# An antibody Fv against a bacterial anti-anti-sigma factor

The target was a bacterial anti-anti-sigma factor, a type of protein that helps regulate transcription.

Target sequence: MSEVFKVTSRQAGKFIVIAVEGYINNLAGEKVLDEFNRRTAEGYRHFVLNLEKTQLVNSIGVSILIEMIEKTQEFNGSLAFCSLLPIIAKTFKIMGLTQYARVYETEAEAIAG

Starting Fv: VH: QVQLQESGPGLVKPSETLSLTCTVSGSSSSSYQWHWVRQPPGKGLEGLGVIVGKILKKYNSALMSRVTISKDNSKSQVSLKMSSLTAADTAVYYCARLQTRRYEVVWGQGTTVTVSS VL: DIQMTQSPSSLSASLGDRVTISCSASQGIIDDLNWYQQKPDGTVKLLIYYASNLSSGVPSRFSGSGSGTDYTLTISSLQPEDIATYYCQQDFLVMRTFGGGTKLEIK

The two are predicted to dock like this:
């Protein structure tokens, strides 16, 4: 069994927007973390995860997202999410992630904030 | 080699607060989840709660008003507090650590807690 | 919380038998299902993660299968050291929950 999983990133002003497609579990989450770490090594400190094509997230995926949030707090940066599908938004709330990162309706709102 | 050790009182009275600690020995790395699990005599495993990294905490919904989990970053310790104890809280209490990147789980030896007047 | 229902609650089988244990979740968990073995001395060990992946050091006679809400642990040829209680556990939500357990005995 395999699902299409894709991680890309681009610069938008001071922000790096990381776009994630598919199911964020341990394998996919490692790729998201790798892209985040690559961009922090380039000097970026402000991140937006665009999850409009993210269909599912499990507890392992949440653990990796929490690691990213904690790292941005350590270097006084920021990390926010945007464009969550309704099931993802509900999952983030149930798992408690929304207490620690802002969620925006659109990417434009996230990079404006 | 990573080892987890639970410690705390073996006997407590009803209505008191249980306080347990889980001490980690050996090497540690990031991306851990820390769980507390209990097992009443002759019954199955029951998850009590979890702390993910340093900040995210979730608790068993039936117990959430009575349970607090915390982590001491400087002492490699994870703690459980449970208030308003009754005899139904008599159990073996375990801590467990999940290393998410390699999907490795380590369980402690367990510590027996008896709640009786 | 996700409720996990495990059956049977106990099972007696002969050496060499094929043993199956069932687990069902109150909602879909997308293969985020673990199997644990608890030996009579209380030691707990991960057998299977993500429904079908064998944890390191686990004998190949153990296998997991299923999808959606319904999952199965199989022991292809029962050995004496397999006397234990087996638990399924969902790993989909951060707050993990366990099945009620299946006590396996050799007759």
């Amino acid at each position: 069994m395999s699902e299409v999983f894709k991680v890309t990133s681009r610069q938008a002003g001071k922000f790096i927007v990381i776009a994630v497609e598919g199911y964020i579990n341990n394998l996919a989450g490692e790729k998201v973390l790798d892209e985040f770490n690559r961009r922090t090594a380039e000097g970026y400190r402000h991140f937006v995860l665009n999850l409009e094509k993210t269909q599912l997230v499990n507890s392992i995926g949440v653990s990796i997202l929490i690691e990213m949030i904690e790292k941005t707090q350590e270097f006084n940066g920021s990390l926010a999410f945007c464009s969550l599908l309704p099931i993802i938004a509900k999952t983030f709330k149930i798992m408690g992630l929304t207490q620690y990162a802002r969620v925006y309706e659109t990417e434009a709102e996230a990079i404006a904030g | 080699q990573v080892q987890l050790q639970e410690s705390g009182p073996g006997l407590v009275k009803p209505s008191e607060t249980l306080s347990l600690t889980c001490t980690v020995s050996g090497s540690s790395s990031s991306s851990y989840q820390w769980h507390w699990v209990r097992q009443p005599p002759g019954k199955g495993l029951e998850g009590l709660g979890v702390i993910v990294g340093k900040i995210l905490k979730k608790y068993n919904s039936a117990l959430m008003s009575r349970v607090t989990i915390s982590k001491d970053n400087s002492k490699s310790q994870v703690s459980l507090k449970m208030s308003s104890l009754t005899a139904a809280d008599t159990a073996v209490y375990y801590c467990a650590r999940l290393q998410t990147r390699r999907y490795e789980v380590v369980w402690g030896q367990g510590t027996t807690v008896t709640v009786s007047s | 919380d996700i409720q996990m229902t495990q059956s049977p609650s106990s099972l007696s089988a002969s050496l060499g038998d094929r043993v199956t244990i069932s687990c069902s979740a109150s909602q879909g968990i997308i293969d985020d299902l673990n199997w644990y073995q608890q030996k009579p001395d209380g030691t707990v060990k991960l057998l299977i993660y993500y429904a079908s992946n064998l944890s390191s050091g686990v004998p190949s006679r153990f296998s997991g299968s299923g999808s959606g809400t319904d999952y199965t642990l199989t022991i292809s040829s029962l050995q004496p050291e397999d006397i234990a209680t087996y638990y399924c556990q969902q790993d989909f939500l951060v707050m993990r929950t366990f099945g009620g357990g299946t006590k396996l005995e050799i007759k």

The site centred on a target helix bearing Ser59, Ile60, Ser63, Ile66, Glu67 and Glu70, flanked by Tyr23, Asn26 and Asn58 on one side and a largely nonpolar patch around Met95 on the other. Binder residues are marked heavy or light, and numbering is sequential along each chain. All structures and outcomes here were predicted by a model, and none was tested experimentally.

## The acidic patch and the start of the helix

Trial 1 combined heavy Ser30Asn, Gly53Leu and Arg101Met, and was inferior to the start by the score. No reliable pose emerged. Heavy Arg101 had formed salt bridges with target Glu30 and Glu67, which methionine cannot make, although the other two changes may have contributed.

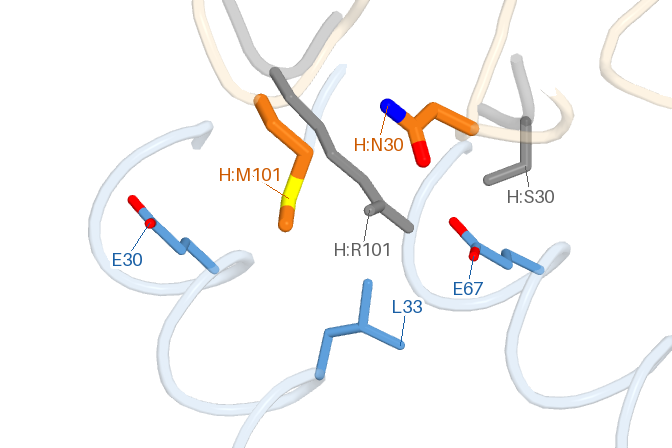
Heavy Arg101Met and Ser30Asn near target Glu30, Leu33 and Glu67, with old side chains gray, new ones orange and target residues blue. Each close-up shows one of several predicted models, with close polar atoms joined by dashes; the discussion ignores those that don't recur across predictions.

In trial 2, light Phe92Gln and Val94Glu were predicted to diminish binding. Light Phe92 had rested against target Asn58, and light Val94 against target Ser59 and Met95. The variant's placement was uncertain, but a charge beside methionine was a plausible liability.

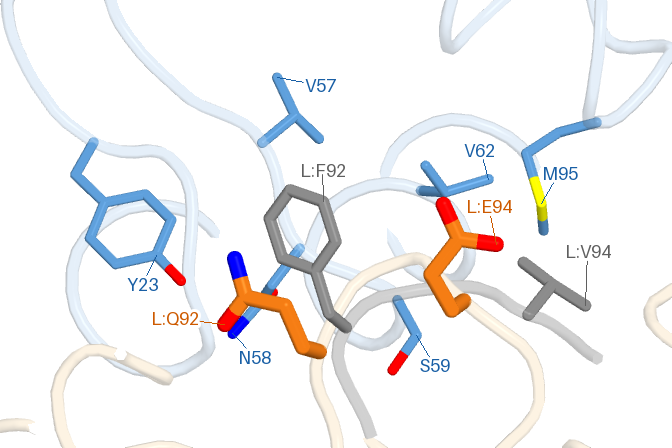
Light Phe92Gln and Val94Glu near target Asn58, Ser59 and Met95.

Trial 3 introduced heavy Leu98Phe and Thr100Pro with light Tyr50Trp, and also scored as inferior. Both heavy residues had bordered target Ile60, while light Tyr50 had hydrogen-bonded to target Asn26. Larger rings or a stiffer loop may have fitted poorly, but the modelled complex was too uncertain to tell.

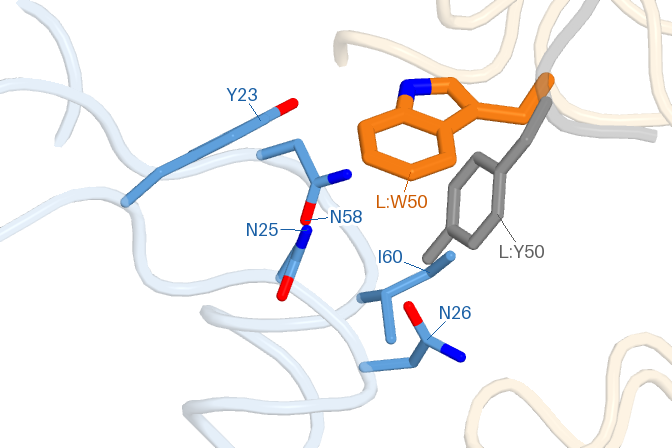
Light Tyr50Trp beside target Asn26, Asn58 and Ile60.

Trial 4, light Asp91Gly, was far superior by the score and became the best design so far. This CDR-L3 position gave up its side-chain hydrogen bond to target Ser59 but kept the backbone one. Heavy Ser31 gained packing against target Glu67 and heavy Gln33 a hydrogen bond to target Ser63, while light Asp32 and Tyr50 lost some contacts. Burying the carboxylate may have cost more than its hydrogen bond repaid.

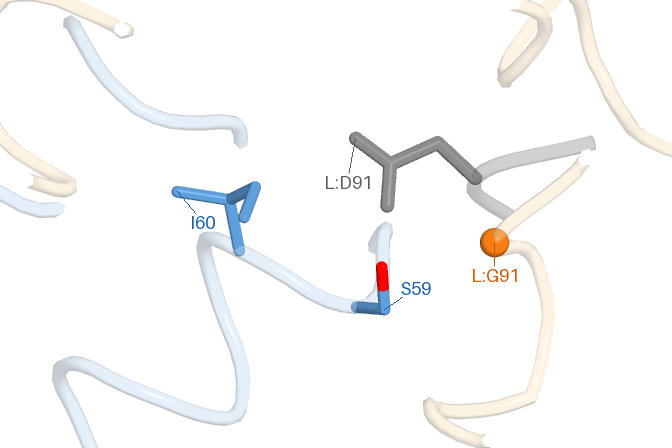
Light Asp91Gly beside target Ser59 and Ile60.

## The nonpolar surfaces and their rim

Light Val94Ala, in trial 5, was predicted to diminish binding relative to that design. Alanine still touched target Met95, but neighbouring light Leu93 no longer did, suggesting that valine helped position the loop.

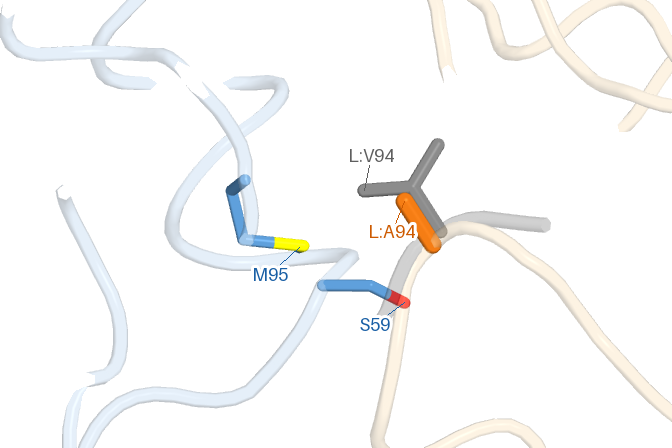
Light Val94Ala near target Ser59 and Met95.

Trial 6, heavy Tyr103Asn, scored as inferior. The CDR-H3 ring had lain against target Ile60, which the small, polar asparagine only grazed, probably leaving it less well covered. Heavy Ser31 also lost its packing against target Glu67.

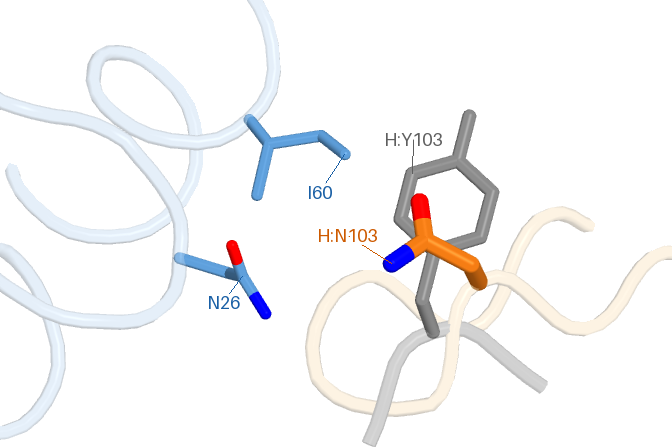
Heavy Tyr103Asn near target Asn26 and Ile60.

Trial 7 joined heavy Tyr103Phe to light Asp32Glu and Phe92Leu, and was far inferior by the score. Heavy Tyr103 had covered target Ile60, light Asp32 had hydrogen-bonded to target Ser59, and light Phe92 had made only glancing contact. The variant could not be placed reliably, leaving the cause unresolved.

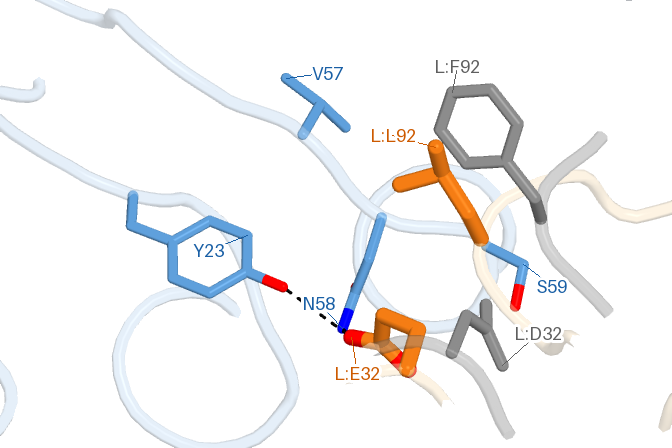
Light Phe92Leu and Asp32Glu near target Tyr23, Asn58 and Ser59.

In trial 8, heavy Leu56Glu was predicted to diminish binding sharply. This CDR-H2 leucine had sat against target Ile66, and the variant had no dependable pose. The likely cause was a carboxylate facing a nonpolar surface.

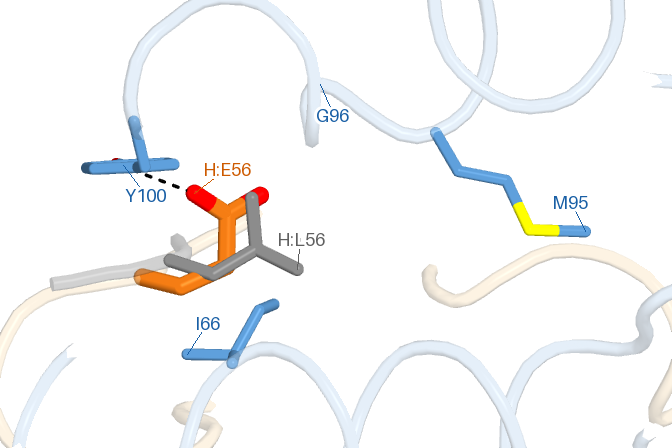
Heavy Leu56Glu among target Ile66, Met95, Gly96 and Tyr100.

Light Asp32Ser, Phe92Leu and Leu93Phe made trial 9 inferior by the score. Light Ser32 lost the hydrogen bond to target Ser59, although light Leu92 gained a backbone bond there. Light Phe93 still met target Ile94 and Met95, but light Val94 lost contact with that methionine, perhaps crowded by the ring.

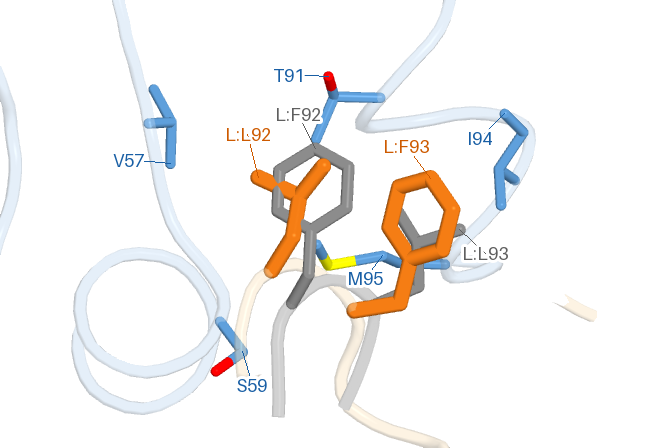
Light Leu93Phe and Phe92Leu near target Ser59, Ile94 and Met95.

Trial 10, heavy Tyr103Phe with light Ile30Arg and Asp32Arg, scored as far inferior. The original residues had contacted target Ile60, Leu56 and Ser59, respectively. Two long, positive side chains may have overloaded CDR-L1, though no trustworthy complex was available to show it.

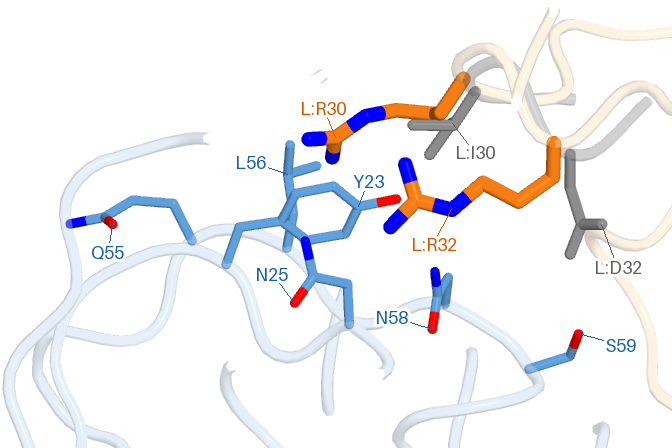
Light Ile30Arg and Asp32Arg, laid onto the earlier design's pose, near target Tyr23, Leu56, Asn58 and Ser59.

Heavy Lys54Arg with light Asp32Arg and Tyr50Gly, in trial 11, greatly diminished predicted binding. Heavy Lys54 had formed a salt bridge with target Glu74, and light Tyr50 had leaned on target Asn58 and Ile60. With the pose uncertain, losing that ring and replacing light Asp32 beside target Ser59 were both possible causes.

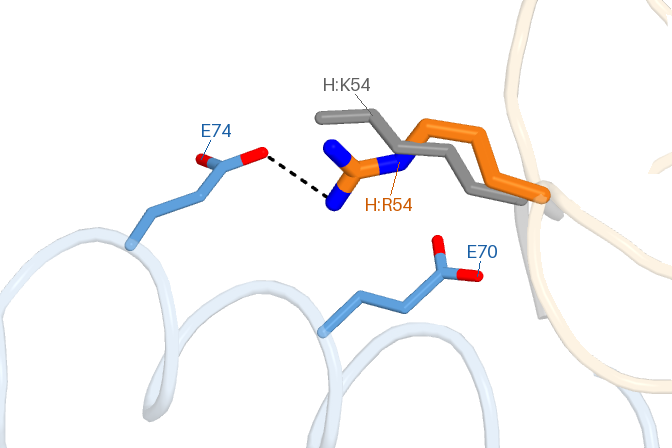
Heavy Lys54Arg near target Glu70 and Glu74.

## The central helix and its flanks

Trial 12 paired heavy Thr100Val with light Ile30Glu, was superior by the score, and was carried forward. Heavy Val100 kept contact with target Ile60 and also reached Ile64, whereas light Glu30 only brushed target Leu56, where isoleucine had packed. Swapping a hydroxyl for a methyl plausibly suited the target's isoleucines, but neither change was tested alone.

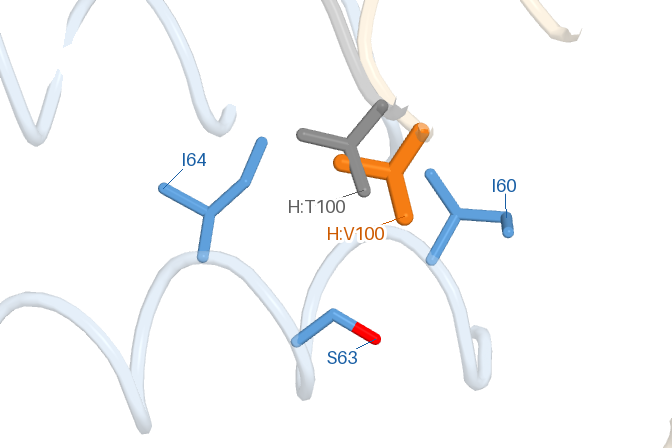
Heavy Thr100Val beside target Ile60, Ser63 and Ile64.

In trial 13, heavy Lys54Asn and Lys58Gln with light Leu93Gln were predicted to boost binding, and all were kept. Heavy Asn54 added packing and a side-chain hydrogen bond to the existing backbone bond with target Glu70. Heavy Gln58 bonded to the backbone of target Met95, where lysine had used Ile94. Light Gln93 left that patch, while heavy Leu56 gained contact with target Met95. Other hydrogen bonds came and went, so the benefit could not be assigned to one change.

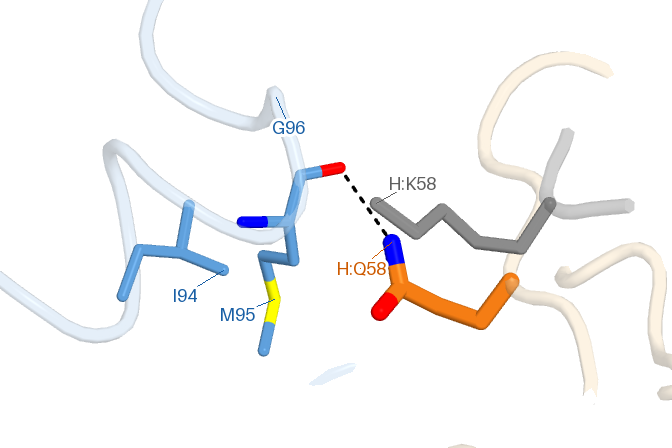
Heavy Lys58Gln beside target Ile94, Met95 and Gly96.

Trial 14, heavy Val52Arg with light Tyr50Trp, was far inferior by the score to the best design so far. Heavy Val52 had nestled against target Ser63 and Ile66, probably leaving little room for arginine. Light Tyr50 had only skimmed target Asn26 and its neighbours, but without a credible pose the tryptophan could not be cleared.

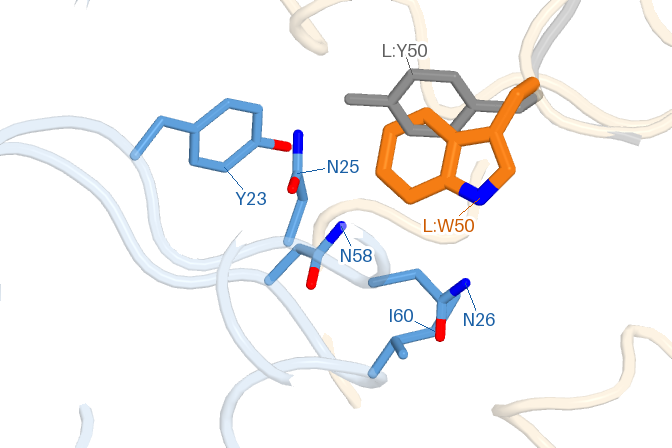
Light Tyr50Trp near target Asn25, Asn26 and Asn58.

Trial 15 brought heavy Ser30Thr with light Asp32Asn and Asn53Ser, boosted predicted binding, and became the best design so far. Light Asn32 kept the hydrogen bond to target Asn58, packed against it, and added a bond to target Tyr23. Light Gly91 and Arg96 regained bonds to target Ser59. Heavy Thr30 lost serine's contacts with target Glu67 and Glu70, and light position 53 made no lasting contact before or after. The amide thus seemed the likeliest contributor, though it was not isolated.

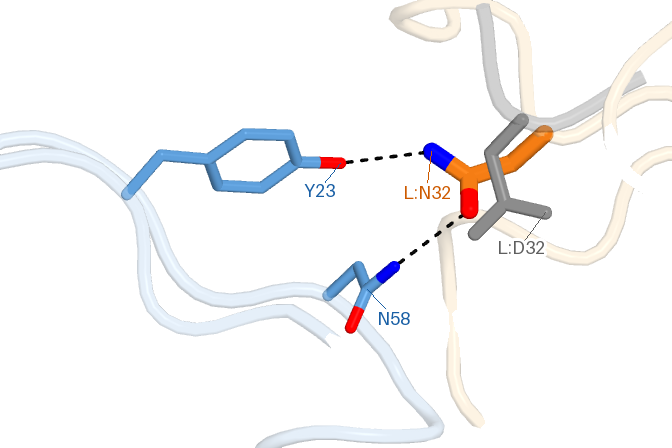
Light Asp32Asn beside target Tyr23 and Asn58.

Heavy Leu98Tyr, in trial 16, was predicted to diminish binding greatly. Leucine had just reached target Ile60, while tyrosine made no stable contact. Light Tyr50 came away from target Asn26 and Ile60, and light Arg96 lost its bond to target Ser59, suggesting that the larger ring disturbed neighbouring loops.

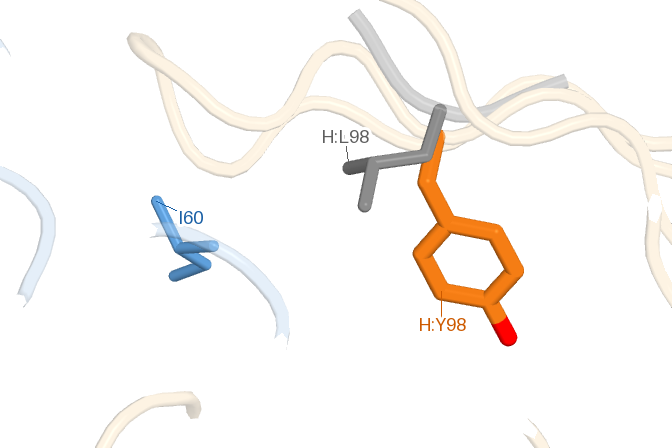
Heavy Leu98Tyr near target Ile60.

## The whole interface

The best design overall came from trial 15 and was far superior to the start by the score, with a confidently predicted interface. It carried heavy Ser30Thr, Lys54Asn, Lys58Gln and Thr100Val, and light Ile30Glu, Asp32Asn, Asn53Ser, Asp91Gly and Leu93Gln.

Final Fv: VH: QVQLQESGPGLVKPSETLSLTCTVSGSSSTSYQWHWVRQPPGKGLEGLGVIVGNILKQYNSALMSRVTISKDNSKSQVSLKMSSLTAADTAVYYCARLQVRRYEVVWGQGTTVTVSS VL: DIQMTQSPSSLSASLGDRVTISCSASQGIEDNLNWYQQKPDGTVKLLIYYASSLSSGVPSRFSGSGSGTDYTLTISSLQPEDIATYYCQQGFQVMRTFGGGTKLEIK

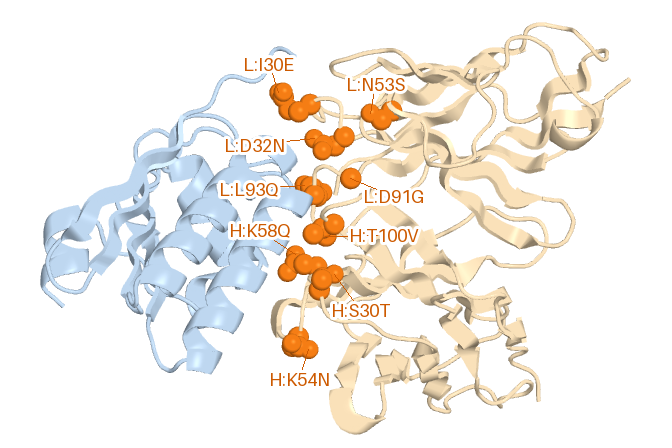
The final complex, with the target pale blue, the binder pale orange and side chains that differ from the start as orange spheres.

The predictions favored nonpolar cover along the target helix: heavy Val52, Ile55 and Leu56 around target Ile66, heavy Val100 and Tyr103 over target Ile60, and light Val94 by target Ser59 and Val62. The clearest single gain was glycine at light 91, which held target Ser59 through its backbone, alongside light Phe92 and Arg96. Neutral amides at light 32 and heavy 54 and 58 were favored for hydrogen bonding, though only within combined changes. Heavy Arg101 remained paired with target Glu30 and Glu67, and light Tyr50 lay against target Asn26 and Ile60.

The predictions disfavored an acid at heavy 56, a bulky ring at heavy 98, and smaller side chains at heavy 103 or light 94. Less certainly, since these came with other changes, they argued against arginine at heavy 52 or light 32, glutamate at light 94, and replacing light Tyr50.